User: An exposed isoleucine, set in a strand with glutamates close by, marks this site on a eukaryotic cupin type-2 domain-containing protein. The binder is a nanobody, numbered sequentially rather than by an antibody scheme.

Target: MHAARFSGQPCLNSGALKSRRRTTFPVEFKVSMNLKIEKWDSRTLGELSRRAMLDKLQREGYNTTVYTFGPGTSFGDHSHPVDKKDAILGGRFLFRMGGEEVILEPGDQLEVPKGKTHYAECVGSEPVTFVDASKQSIL

Starting nanobody: DVQLQASGGGSVQAGGSLRLSCVASQNILSFLQIGWYRQVPGSQRERVALIFKGETYPAGSVEGRFTISRDNAKNSIYLQMNNLKPEDSAVYYCRAISDDSYWGQGTQVTVSS

Folding the sequences together gives this model.
């Protein structure tokens, strides 16, 4: 399911951005990363390829669809009613979720929990190719 | 812990320029990602420009006007802000990512018409 317009409930910064008071010098604060990103392990899985990534994700029980979008394509804040992974095959894909923002590169597999609001953007000069991997809810 | 110290904010007339600096307490080559965000009261922090694996990723709203750079010897990144507009008024934060995410103290930029 591709739900770029799918409106989600804002679920930002519910305490995860609370400043810690462990500053020793300049007033800075640390925010724990809550993004779960798996890197491609070529020693275990072989050289990264579309087929290898699809095989891995399907073995994990995901339904998979491959998309390619040009530079500058963005997906405004939205959420999905199912657990997903977004797995990058090419380009640079920027994700923002839960107050955290990161650039994903080929081989990266980001867990996107159901109901979690996120934003994504194709950055850099190359198209982004990624796998939209989803699991259906169990009744 | 990583400490990030941002400076260089101030007031400027529209069309003007400012240069922000951010000094890290450790080698900036150790970060996966480092860059600038900004925030207007009541809004989320938004990306201004990032460095990731030696390449820069400006937000579309500032592309062509703002340039991020770094000086590895000084553990610093910079934001050169040209042709400033009133909508660029915000608190600017530097941020670095490794295993964790770190934010610096904000520096205010105010652009008058």

How do the two meet?

Advisor: Binder Gln33, Phe52 and Tyr57 gather around that isoleucine, target Ile103, while CDR3 runs along target Phe29 to Met33. All structures and outcomes here are computed, and none is confirmed by experiment.

User: The first design is S101Q. In CDR3, Ser101 makes a backbone hydrogen bond with target Val31 and touches Met33. Is predicted binding up, down or flat?

Advisor: Down, sharply. The model cannot place this design reliably, so no contacts explain the drop. The starting nanobody remains the parent sequence.

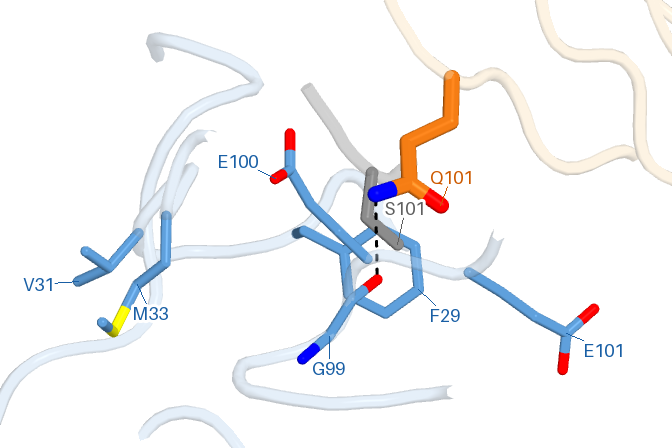
S101Q near target Val31, Met33 and Glu100, with the old side chain gray, the new one orange and target residues blue. Only one of the repeated predictions is pictured each time, with dashes for its possible hydrogen bonds; the text counts only contacts that most of the models share.

User: Next is Y57F+S101N. CDR2's Tyr57 hydrogen-bonds to target Arg92 and lies against Ile103, Val123 and Gly124; Ser101 meets Val31 and Met33. How would you categorise the predicted effect?

Advisor: Strongly affinity-reducing, so the parent stays. No dependable pose emerges, and either swap could be responsible.

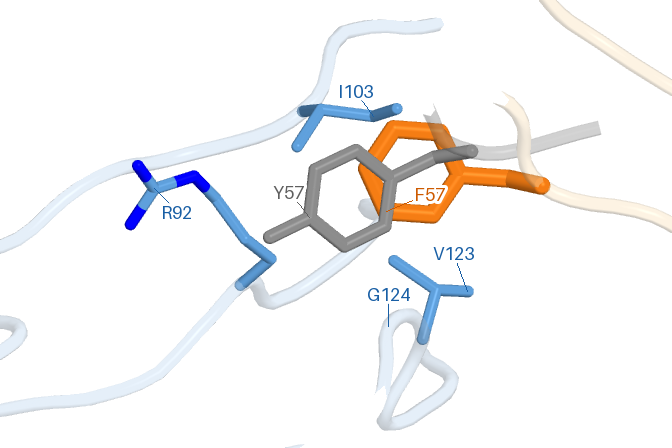
Y57F near target Arg92, Ile103, Val123 and Gly124.

User: Does Y57L, replacing that same tyrosine alone, enhance predicted binding?

Advisor: No, it is greatly diminished, and the swap is dropped. The placement is uncertain, but leucine may be unable to cover this patch as a flat ring does.

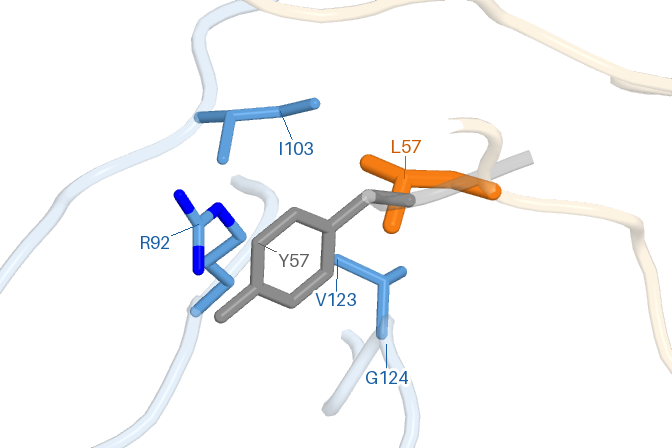
Y57L near target Arg92, Ile103, Val123 and Gly124.

User: In CDR1, Gln33 hydrogen-bonds to the backbone of target Glu101 and Ile103. Is Q33M predicted to be harmful or helpful?

Advisor: Harmful, apparently, and it is not kept. The nanobody sits differently, with Met33 simply resting on Ile103. An exposed strand backbone probably needs polar partners, which glutamine's amide supplies and methionine cannot.

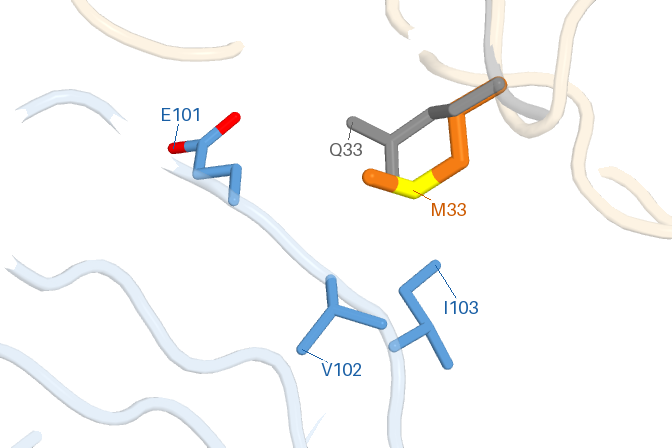
Q33M near target Glu101, Val102 and Ile103, with the old binder overlaid on the new pose.

User: CDR3's Tyr102 leans against target Lys30. Does Y102E send predicted binding up, down or flat?

Advisor: Far down, leaving the parent in place. There is no trustworthy pose to inspect. Glutamate might seem a natural partner for lysine, but a ring against the lysine's hydrocarbon stem may matter more.

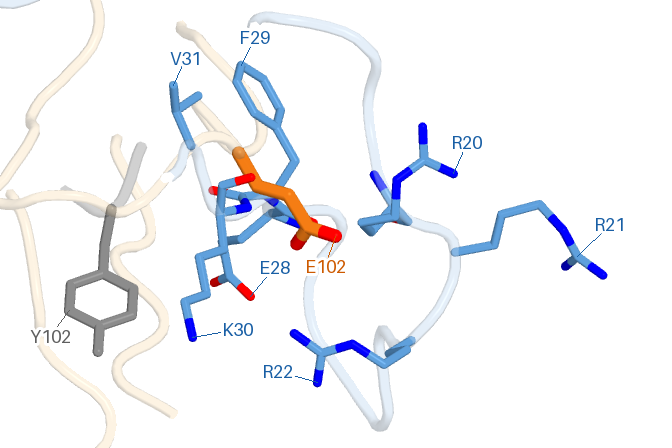
Y102E overlaid on the earlier pose, near target Glu28, Phe29 and Lys30.

User: Categorise the prediction for Q33L+F52Y. Gln33 bonds to the target strand's backbone, and CDR2's Phe52 touches target Arg92, Ile103 and Glu105.

Advisor: Affinity-reducing, so neither is kept. The pose is unresolved. Leucine, like methionine, lacks the amide, but the two swaps' effects cannot be separated.

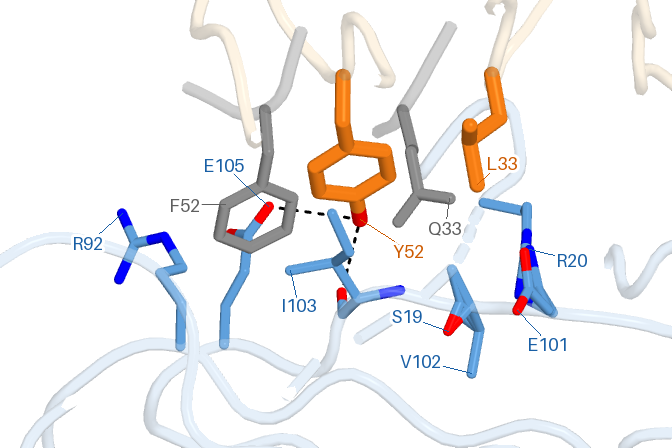
Q33L+F52Y near target Arg92, Glu101, Ile103 and Glu105.

User: CDR1's Leu32 has no consistent contact with the target. Is predicted binding enhanced by L32R?

Advisor: Yes, enhanced, and this design becomes the parent sequence. Arg32 forms a salt bridge with target Asp108 and a hydrogen bond to Ile103's backbone. The pose shifts, and binder Arg95 loses its bond to target Glu101's backbone. The new links presumably outweigh both that loss and the nearby positive charge of target Lys39.

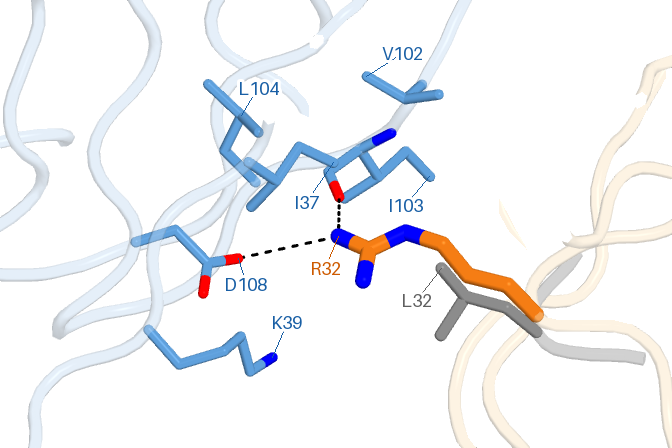
L32R near target Lys39, Ile103 and Asp108.

User: In this parent, Ser101 has only its backbone bond with target Val31. Is S101Q predicted to be harmful or helpful here?

Advisor: Helpful, apparently, and it is carried forward. Gln101 keeps that bond, lies against Val31 and Met33, and hydrogen-bonds to target Glu100. Binder Arg32 now touches target Ile37, while binder Arg95 loses its salt bridge to Glu100. The same swap fares badly in the starting nanobody, so the pose that comes with Arg32 may be what lets the longer side chain fit.

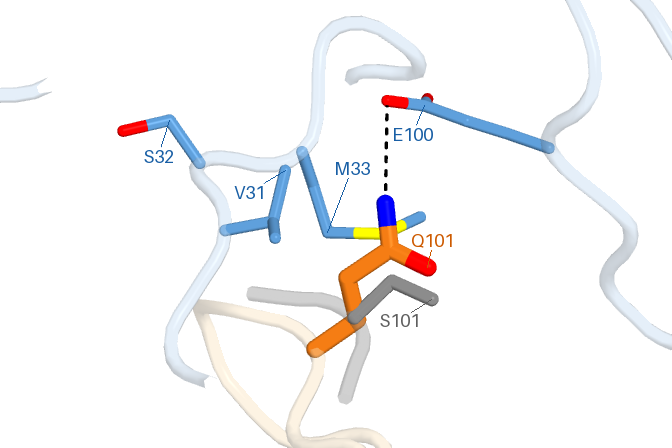
S101Q near target Val31, Ser32, Met33 and Glu100.

User: Consider I34M+K53R. CDR1's Ile34 makes no regular target contact, and CDR2's Lys53 forms a salt bridge with target Glu105. Is the prediction up, down or flat?

Advisor: Up, and both swaps join the parent. The pose moves again. Arg53 keeps the salt bridge, though it sits near target Lys39, and Met34 still has no stable contact. The contacts do not explain the gain, and neither swap can be credited alone.

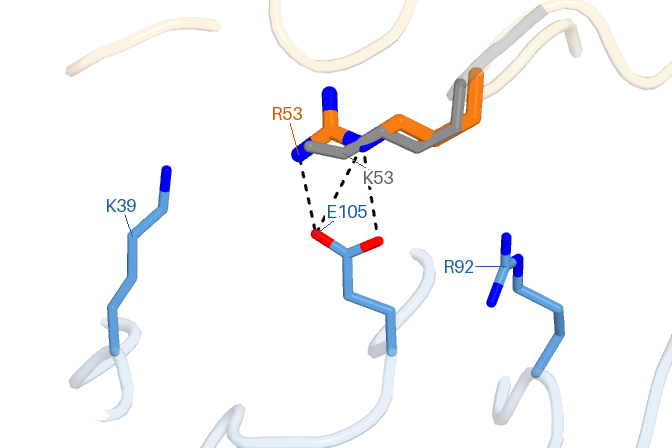
K53R near target Lys39, Arg92 and Glu105.

User: Categorise Y57F+D100T. Tyr57 now rests on target Ile103, Val123 and Gly124, while CDR3's Asp100 touches target Lys30 and forms a salt bridge with it.

Advisor: Affinity-neutral in the prediction, so the parent stands. Phe57 covers the same patch plus Arg92, and Thr100 touches Lys30 without the charge pairing. Unless the swaps offset each other, both the hydroxyl and the salt bridge seem dispensable here.

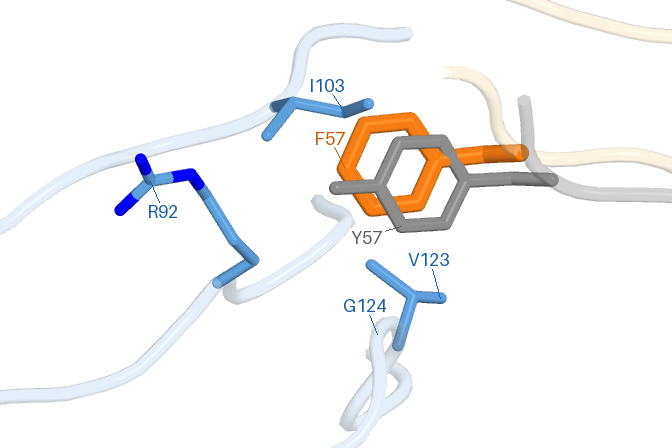
Y57F near target Arg92, Ile103, Val123 and Gly124.

User: Does D100N alone, at that aspartate paired with target Lys30, enhance predicted binding?

Advisor: No, it is essentially unaltered, and Asp100 stays. Asn100 still touches Lys30, and binder Gln101 gains contact with target Glu100. The lost salt bridge is probably worth little, as is common for surface charge pairs competing with water.

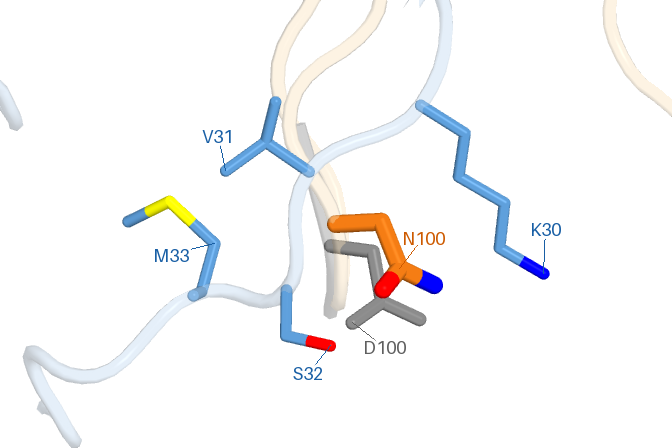
D100N near target Lys30, Val31 and Met33.

User: Tyr102 still lies against target Lys30. Is Y102Q predicted to be harmful or helpful?

Advisor: Very harmful, apparently, so it is discarded. Gln102 has no lasting target contact and the pose shifts, parting binder Asp100 from Lys30 and binder Arg32 from target Ile37. Since glutamate also fares badly here, losing the ring is the likely common cause.

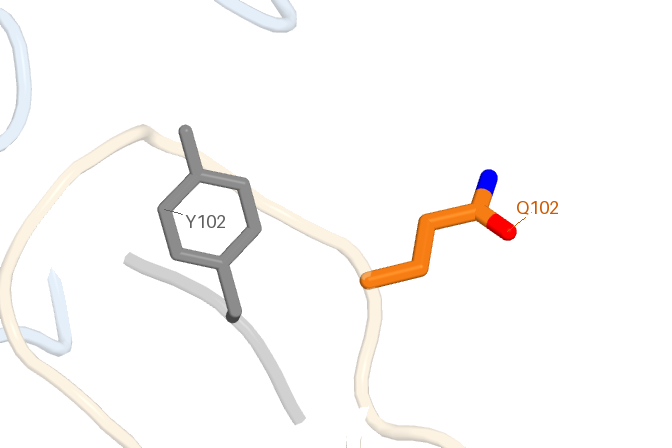
Y102Q with the old binder overlaid on the new pose, and no target residue near enough to draw.

User: And Y102W, at the same contact with target Lys30: is predicted binding up, down or flat?

Advisor: Flat, so tyrosine remains. Trp102 lies against Lys30 too, suggesting that an aromatic face is what counts and a larger one adds little.

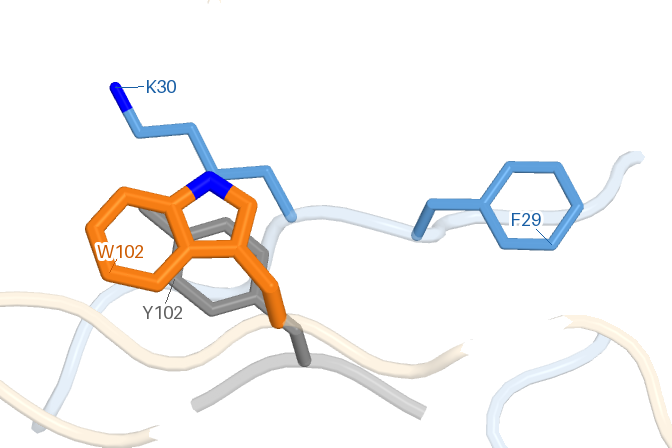
Y102W near target Phe29 and Lys30.

User: In the current parent, CDR3's Arg95 again hydrogen-bonds to the backbone of target Glu101. How would you categorise R95H?

Advisor: It is predicted to be affinity-enhancing, and becomes the new parent. His95 makes no persistent target contact, so the contacts do not account for this. Perhaps a shorter side chain eases crowding near target Glu100, which binder Gln101 already engages.

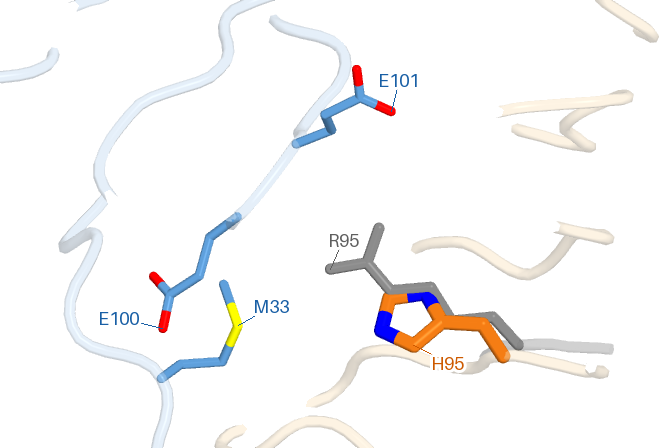
R95H near target Met33, Glu100 and Glu101.

User: Binder Arg32 touches target Ile37, sits near Lys39, bonds to Ile103's backbone and pairs with Asp108. Is predicted binding enhanced by R32G?

Advisor: No, it is severely diminished, and Arg32 stays. The model finds no convincing pose. Glycine removes the whole side chain and may loosen the loop, which fits a role for arginine as an anchor.

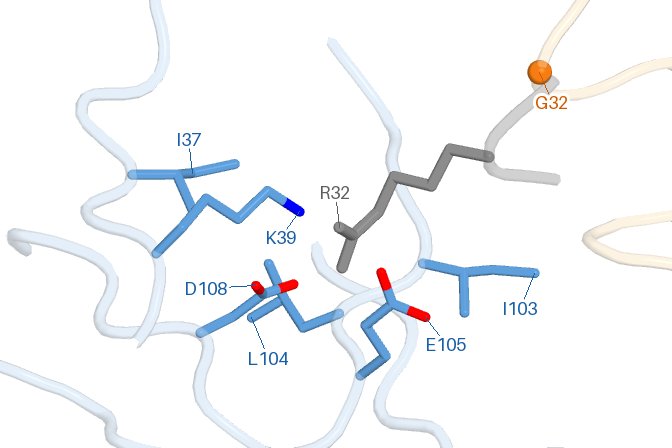
R32G near target Ile37, Lys39, Ile103 and Asp108.

User: Which design is best overall?

Advisor: The one carrying L32R+I34M+K53R+R95H+S101Q. Its predicted binding is far better than the start's, and its interface is modelled with confidence.

Final nanobody: DVQLQASGGGSVQAGGSLRLSCVASQNILSFRQMGWYRQVPGSQRERVALIFRGETYPAGSVEGRFTISRDNAKNSIYLQMNNLKPEDSAVYYCHAISDDQYWGQGTQVTVSS

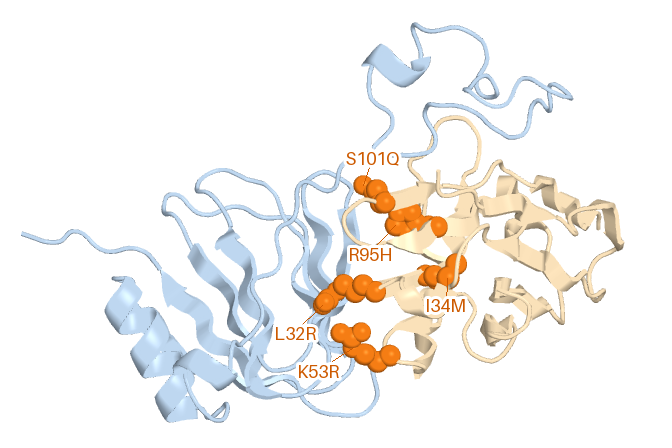
The final complex, with the target pale blue, the binder pale orange and side chains that differ from the start as orange spheres.

User: What does this target want from a binder?

Advisor: The predictions favor polar side chains that grip the backbone around target Ile103: glutamine at binder position 33, and arginine at 32, which also reaches target Asp108. They favor aromatic rings at binder 57, over target Ile103, Val123 and Gly124, and at binder 102, against target Lys30. With Arg32 present, glutamine at binder 101 suits target Val31, Met33 and Glu100, and histidine is then preferred to arginine at binder 95.

The best design also keeps binder Phe52 on target Ile103, a positive charge at binder 53 facing target Glu105, and binder Trp103's backbone bond to target Phe29, though no swap isolates their value. The negative charge at binder 100 appears optional. The predictions argue against trading the amide at 33 for a hydrophobic side chain, removing the ring at 57 or 102, or cutting Arg32 back to glycine.